Substitutions in a minibinder against prefoldin subunit 4

Target, prefoldin subunit 4 from Chlorophyta: MATSEVNWEDQQHICAFGRFNTRLHEVNAELRAKSKMAEDLEEASNELIITDDDAVQYSVGETFIAVDNDTAETMLEKAADETREEVAKLEKERDELKSAMAELKTKLYGKFGNSINLEED

Starting minibinder, 64 residues: MKRRLRVYESEIEGDSAEELYEKLKEIFGDYITEENKEDLLEQFESADAKDMKVSRYAEIEVNN

Folding the sequences together gives this model.
């Protein structure tokens, strides 16, 4: 039985799988970082509600800017919302990558069987 | 016992000290005092001005 030869279209599918896998790892790493940020911002907002401080110190490099408690709460809430929106966009991209990679796996393993191994690490 | 929680909020980018300052002014408005403005501009001008980035953090005092 002749093994299927890798033609140009097959090479494009193998390369695309590799690119998607690389991006998937980047997206997963970014998701972990952004999710941690969202959790930290939510924790800070909750602590600000509990604390009696009149103002919050914002550091920008070596400079400190005092912002009143109510405004700081609004800024924290806005930052948390923006971070959660970024997480949602990344989750959508992750799901699209997984779907595209699954389609490529079906094509390539369907044509080549055990003669090919697609790395997903 | 009190401790300080330091929380990252955003990073701003600019190609000059003036650009970075204007972005900070948009965020913080009148909370930026004249002393803050002088400190910020001095800080930004002493750095090499290309692709400048600065992060802002909220610092909140919490009880254990």
């Amino acid at each position: 039985m002749a093994t299927s030869e890798v033609n140009w279209e097959d090479q494009q599918h193998i390369c695309a799988f590799g690119r998607f896998n690389t991006r998937l790892h980047e997206v997963n790493a970014e998701l972990r970082a952004k999710s941690k940020m969202a959790e930290d911002l939510e924790e800070a907002s909750n602590e600000l509600i509990i604390t009696d401080d009149d103002a919050v110190q914002y550091s920008v490099g070596e400079t400190f800017i005092a912002v009143d408690n109510d405004t700081a709460e609004t800024m924290l809430e806005k930052a948390a919302d923006e971070t959660r929106e970024e997480v949602a966009k990344l989750e959508k991209e992750r799901d699209e990558l997984k779907s595209a990679m699954a389609e490529l796996k079906t094509k390539l393993y369907g044509k080549f069987g055990n003669s090919i191994n697609l790395e997903e690490d | 016992m009190k401790r300080r929680l330091r929380v990252y909020e955003s990073e701003i980018e600019g190609d000059s000290a003036e650009e970075l300052y204007e972005k900070l002014k948009e965020i913080f408005g009148d909370y930026i005092t004249e002393e803050n403005k002088e400190d910020l501009l001095e800080q930004f001008e002493s750095a090499d001005a290309k692709d400048m980035k600065v992060s802002r953090y909220a610092e909140i005092e919490v009880n254990n």

The target site comprised a β-hairpin, from Val56 to Val67, and two flanking helices, one bearing Asp40, Glu43, Ala44 and Glu47, the other Met75, Leu76 and Ala79. In the starting design, the binder's third strand paired with the hairpin through backbone hydrogen bonds, its helices covered the hairpin's side chains, and its first strand lay against the acidic helix. All structures and binding changes were computational predictions, and none was checked by measurement. Each mutant was compared with its parent, the best design up to that point.

1. Arginine 56 was changed to glycine and glutamate 59 to isoleucine in the binder's third strand. Arg56 had grazed the target hairpin and Met75, while Glu59 had paired backbones with target Gln57. In this binder, the substitutions reduced predicted binding and were dropped. Ile59 kept the pairing, but binder Arg6 and Glu9 lost hydrogen bonds to target Ser59 and Tyr58. Those indirect losses may have mattered, though neither substitution could be singled out.

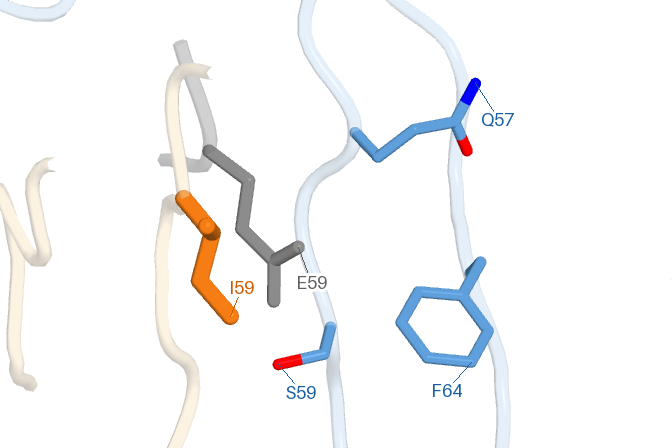
Glutamate 59 to isoleucine, with the old side chain gray, the new one orange, and target Gln57, Ser59 and Phe64 blue. Throughout, dashed lines are the polar contacts of just the one model drawn; the discussion ignores those that don't recur across predictions.

2. Aspartate 39 became glutamate in the binder's second helix, and isoleucine 60 became valine in its third strand. Asp39 had brushed target Thr63, and Ile60 had rested on target Ala44 and Leu48. The model suggested lower affinity than before, so the parent stayed. Glu39 remained peripheral, while Val60 met target Glu47 and Leu48 but left Ala44. The shorter valine possibly filled the space beside the helix less well.

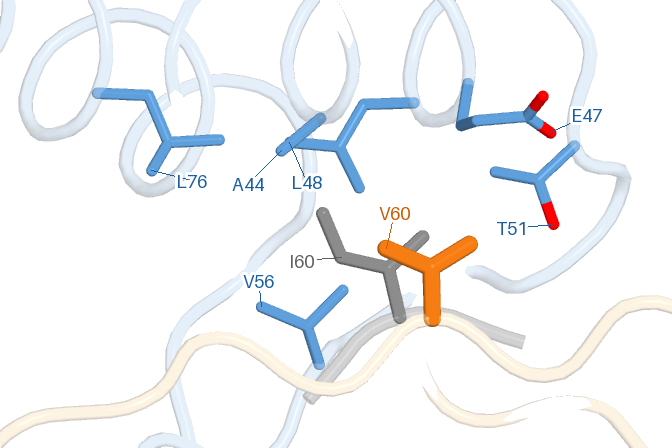
Isoleucine 60 to valine, among target Ala44, Glu47, Leu48 and Val56.

3. Tyrosine 31 became phenylalanine in a binder loop, and alanine 58 became leucine in the third strand. Tyr31 had lain against target Val67, Asp68 and Thr71, hydrogen bonding to the last two; Ala58 had touched target Tyr58. Predicted target engagement improved, and this mutant became the parent. Phe31 kept the packing without the hydrogen bonds, Leu58 additionally reached target Val56 and Leu76, and binder Arg3 gained a salt bridge to target Glu43. Fuller hydrophobic burial was a plausible cause, although the substitutions were not tested apart.

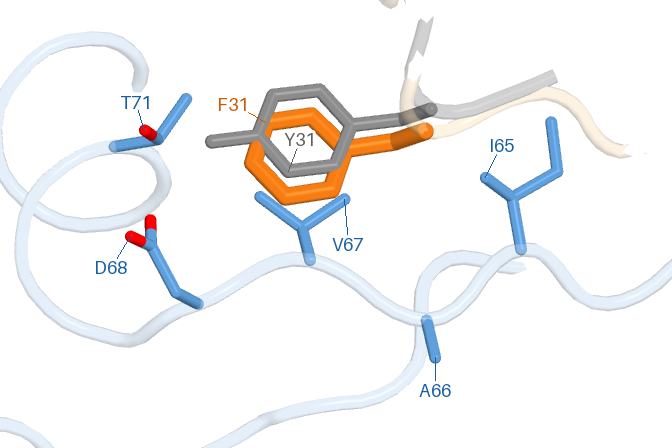
Tyrosine 31 to phenylalanine, beside target Val67, Asp68 and Thr71.

4. This mutant combined phenylalanine 28 to isoleucine, phenylalanine 44 to glutamine and arginine 56 to glycine. Phe28, in the binder's first helix, had covered target Tyr58, Val60, Ile65, Val67 and Met75. Loop residue Phe44 had made no lasting contact, and Arg56 only marginal ones. The bottom line was improved computed binding, and all three were carried forward. Ile28 held the same patch except Val60, Gln44 and Gly56 made little or no contact, and binder Val7 gained target Leu76. The smaller side chains may have let the binder settle differently, but the contacts gave no clear explanation.

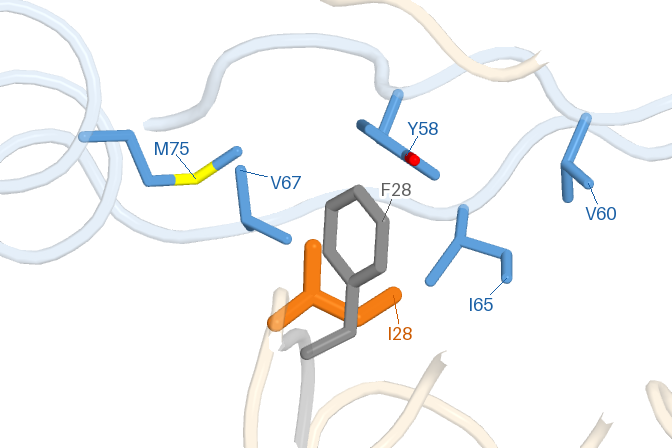
Phenylalanine 28 to isoleucine, with target Tyr58, Val60, Ile65, Val67 and Met75.

5. Leucine 58 was changed to glutamine and glutamate 59 to isoleucine. Binder Leu58 had nestled among target Tyr58, Ala72, Met75 and Leu76, with Glu59 paired to target Gln57. In this binder, the pair sharply reduced predicted binding and was discarded. No reliable bound arrangement emerged, so new contacts could not be read. Burying a polar amide in a hydrophobic pocket was a likely cost, though Ile59 may have contributed.

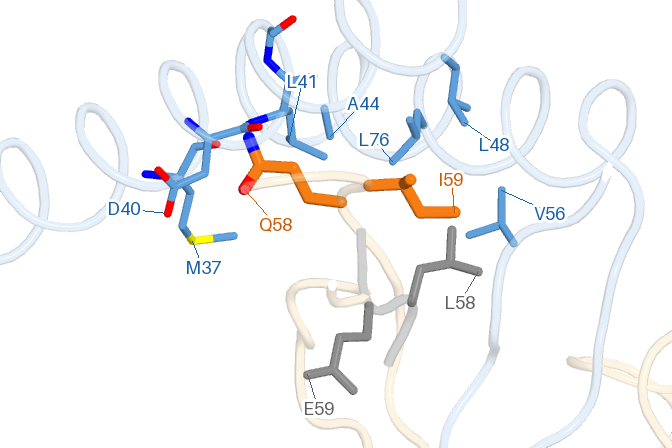
Leucine 58 to glutamine and glutamate 59 to isoleucine, overlaid on the parent's pose, with target Leu41, Ala44, Leu48, Val56 and Leu76.

6. Leucine 5, which had rested on target Glu43 and Ala44 from the binder's first strand, was changed to tyrosine. The model put affinity far lower than before, and the parent was retained. Tyr5 leaned on target Asp40 and hydrogen bonded to Glu43, while binder Val7 lost target Asp40 and Ala44. The ring was probably too bulky to sit over the alanine without disturbing its own strand.

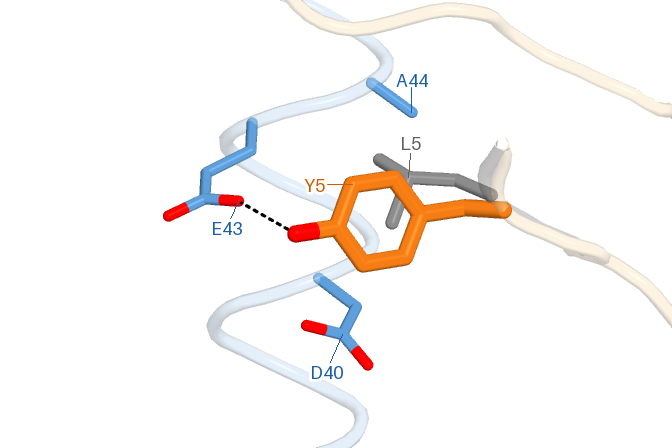
Leucine 5 to tyrosine, near target Asp40, Glu43 and Ala44.

7. Isoleucine 27 became leucine, isoleucine 28 glutamate and leucine 40 proline, all in the binder's helices. Ile27 had touched target Tyr58; Ile28, target Tyr58, Ile65, Val67 and Met75; and Leu40, target Val60. Predicted engagement fell far below the parent's, and the mutant was set aside. It could not be placed on the target with confidence. A charge on the hydrophobic patch or a helix-breaking proline could each have been responsible.

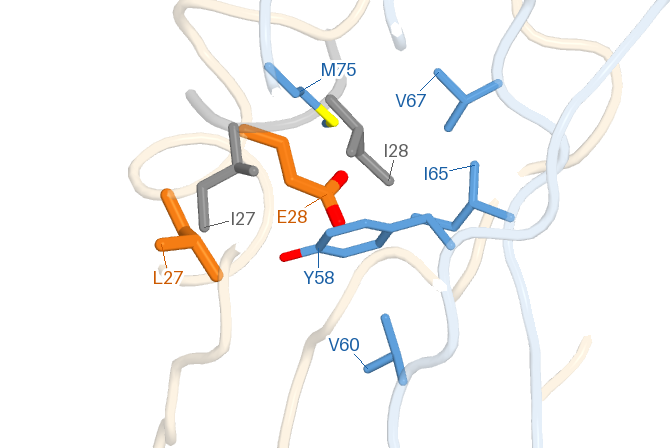
Isoleucine 28 to glutamate and isoleucine 27 to leucine, with target Tyr58, Ile65, Val67 and Met75.

8. Tyrosine 8, a binder loop residue that had lain against target Met75 and Ala79, was changed to alanine. The result was improved predicted binding, making this the new parent. Ala8 only skimmed the target, binder Ile27 switched from target Tyr58 to Met75, and binder Phe31 lost target Thr71. Removing the ring may have eased crowding around Met75, though the contacts alone did not account for the gain.

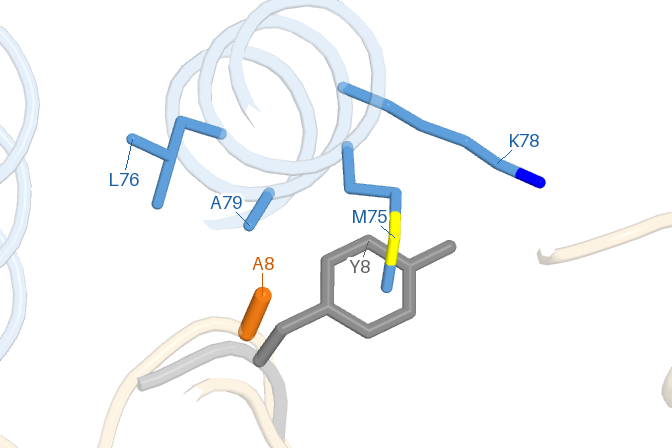
Tyrosine 8 to alanine, beside target Met75, Leu76, Lys78 and Ala79.

9. Aspartate 39 and asparagine 63 were both changed to glutamate. Asp39 had scarcely reached target Thr63, and Asn63, near the end of the binder's third strand, had grazed target Glu47. In this binder, the substitutions did not appreciably alter predicted binding and were not kept. Glu39 formed a hydrogen bond to target Thr63, while Glu63 stayed marginal. A bond at the rim, competing with water, was perhaps worth little.

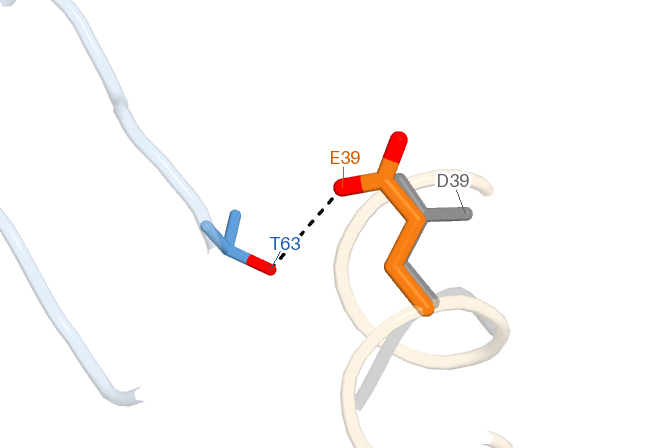
Aspartate 39 to glutamate, with target Thr63.

10. Leucine 24 and asparagine 36, in the binder's first and second helices, both became glutamine. Leu24 had covered target Tyr58 and Val60, and Asn36 target Thr63 and Ile65. Modelled affinity ended up much lower, so the parent stood. Gln24 kept only Val60, and Gln36 traded Thr63 for a hydrogen bond to the backbone of target Phe64. Binder Leu40 left target Val60, and binder Ser55 lost its backbone bond to target Gly61. Together the substitutions seemed to loosen the fit around the hairpin turn.

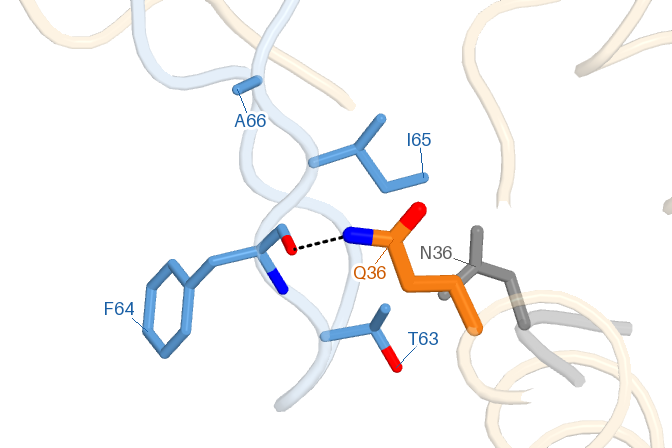
Asparagine 36 to glutamine, along target Thr63, Phe64, Ile65 and Ala66.

11. Aspartate 39, in faint contact with target Thr63, was changed to glutamate alone. Computed engagement was comparable to that of the parent, which remained in place. Glu39 likewise only brushed Thr63, so either acid appeared acceptable here. This pointed toward valine as the liability in mutant 2, although that mutant had a different parent.

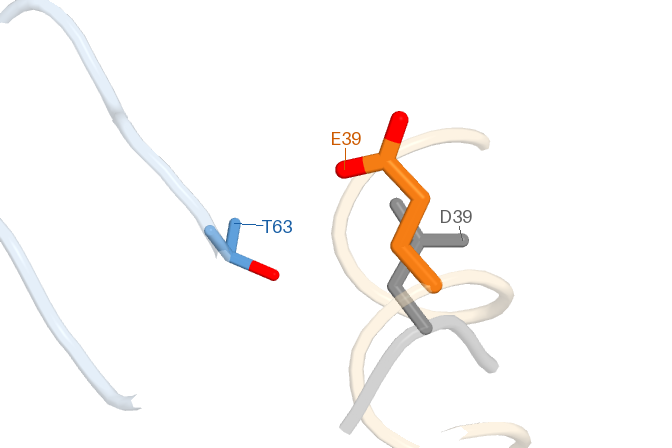
Aspartate 39 to glutamate, next to target Thr63.

12. Leucine 58, seated among target Tyr58, Ala72, Met75 and Leu76, was changed to arginine. The bottom line was far poorer predicted binding, and leucine stayed. The model found no trustworthy placement for the binder. The pocket probably could not accommodate a long, charged side chain, consistent with the result for the glutamine-bearing mutant 5.

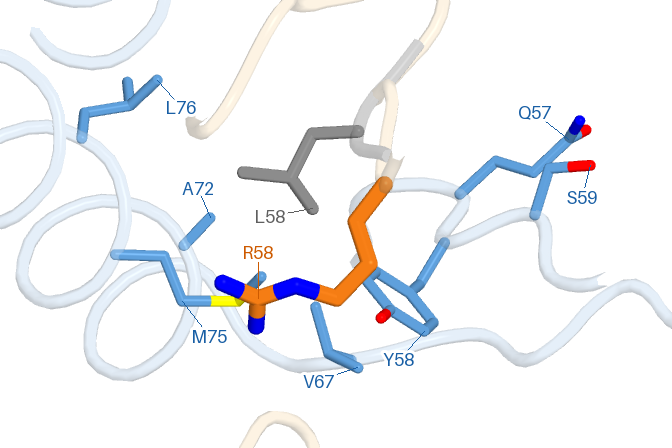
Leucine 58 to arginine, superimposed on the parent's pose, with target Tyr58, Ala72, Met75 and Leu76.

13. Aspartate 39, just within reach of target Thr63, was changed to phenylalanine. In this binder, the substitution greatly reduced modelled binding and was rejected. Phe39 settled against Thr63, but the binder shifted: its Leu24 lost target Tyr58, and its Ile27 and Ile28 lost target Met75. The new contact at the rim apparently came at the expense of central hydrophobic packing.

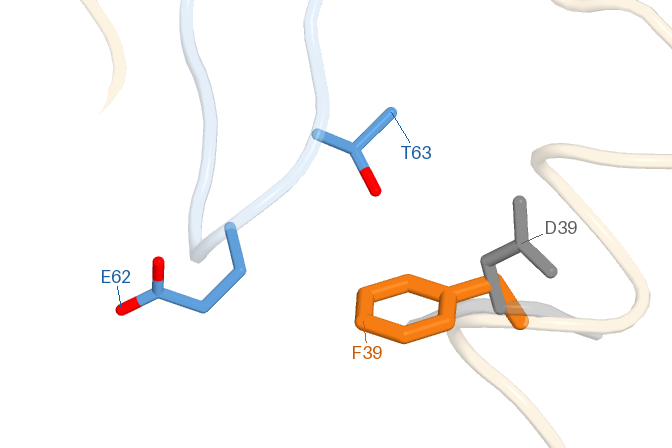
Aspartate 39 to phenylalanine, near target Glu62 and Thr63.

14. Phenylalanine 31 and leucine 40 both became asparagine, and asparagine 64 became methionine. Phe31 had rested on target Val67 and Asp68, Leu40 had met target Val60, and the terminal Asn64 had hydrogen bonded to target Glu43. The model suggested lower affinity, and the parent was kept. Asn31 stayed on Val67 and bonded to target Thr71 and the Asp68 backbone, Asn40 bonded to target Thr63, and Met64 found no stable partner. Binder Asn36 and Gln43 lost their contacts with Thr63. The new hydrogen bonds seemingly did not repay the interactions given up.

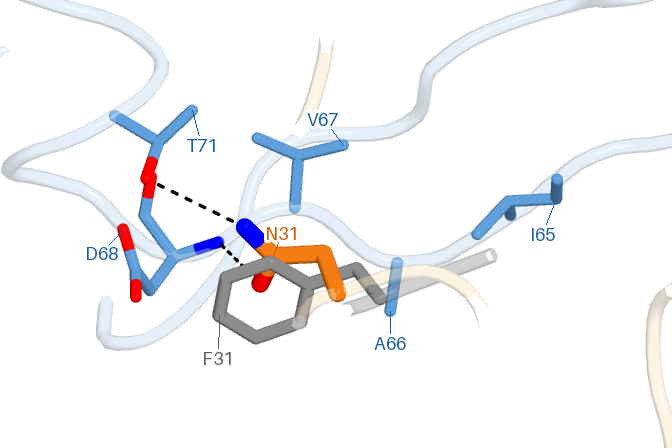
Phenylalanine 31 to asparagine, with target Val67, Asp68 and Thr71.

15. Asparagine 63, which had lightly touched target Glu47, was changed to glutamate alone. Predicted engagement was about level with the parent's, so the substitution was not adopted. Glu63 made no persistent contact, suggesting that it could avoid the acidic helix at little cost.

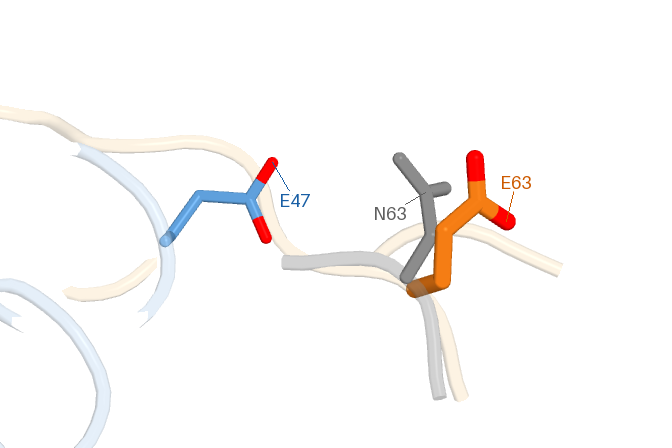
Asparagine 63 to glutamate, with target Glu47.

16. Phenylalanine 31 became isoleucine, and glutamate 61 became alanine in the binder's third strand. Phe31 had covered target Val67 and Asp68, while Glu61 had skimmed target Glu47. The result was much poorer computed binding, leaving the parent unchanged. Ile31 met target Ile65 and Val67, and Ala61 paired backbones with target Ala55. However, binder Ile27 lost target Met75, binder Ile28 lost target Val67, and binder Ser55 lost its bond to target Gly61. Either substitution may have pulled the binder's first helix and third strand from their earlier fit.

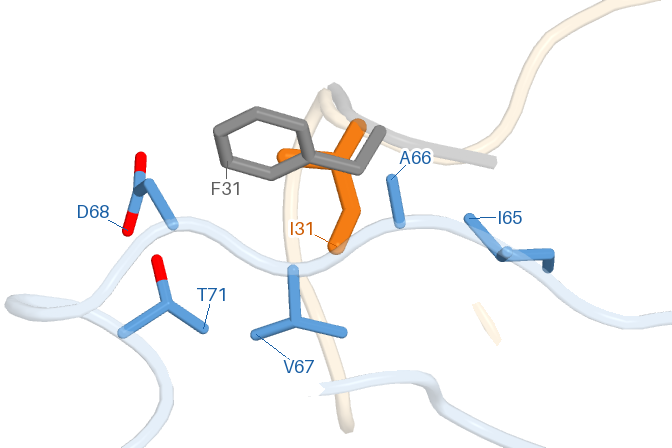
Phenylalanine 31 to isoleucine, beside target Ile65, Val67 and Asp68.

The best design overall was mutant 8: MKRRLRVAESEIEGDSAEELYEKLKEIIGDFITEENKEDLLEQQESADAKDMKVSGYLEIEVNN

It carried tyrosine 8 to alanine, phenylalanine 28 to isoleucine, tyrosine 31 to phenylalanine, phenylalanine 44 to glutamine, arginine 56 to glycine and alanine 58 to leucine. Its predicted binding was far better than the starting design's, and its interface was modelled with confidence.

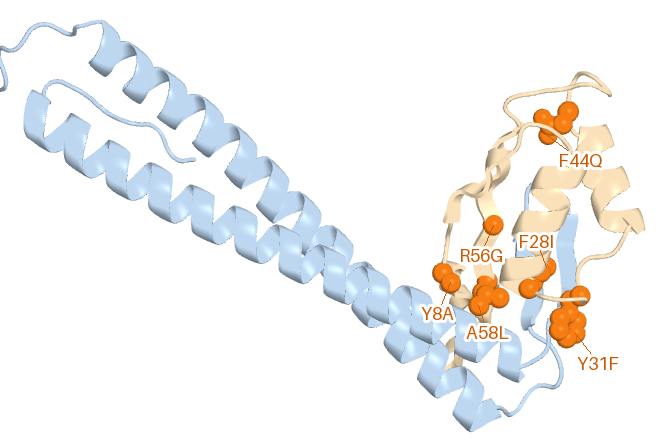
The whole final complex, with the target pale blue, the binder pale orange and side chains that differ from the start as orange spheres.

The predictions favored a binder that extended the target's hairpin and buried the hydrophobic surface beside it. Binder Ser55, Tyr57 and Glu59 supplied backbone pairing to target Gly61, Ser59 and Gln57. Aliphatic side chains suited the same strand, with Leu58 in the pocket at target Tyr58, Ala72, Met75 and Leu76, and Ile60 reaching both helices. Nonpolar binder Leu24, Ile27, Ile28, Phe31 and Leu40 covered the hairpin face and target Met75, though the evidence for these and Ile60 came from combined substitutions. Compact Leu5 and Val7 fitted the binder's first strand over target Ala44, and alanine was preferred to tyrosine at binder position 8. At the edges, polar binder Arg3 and Asn64 met target Glu43, and binder Gln43 met target Glu62 and Thr63.

The predictions disfavored arginine at binder position 58 and the aromatic rings tried at 5 and 39. Combinations that put polar residues at 24, 28, 40 or 58, or removed the ring at 31, also fared poorly, while glutamate at 39 or 63 made little difference. Overall, preserving close hydrophobic packing and strand pairing was favored over adding hydrogen bonds at the rim.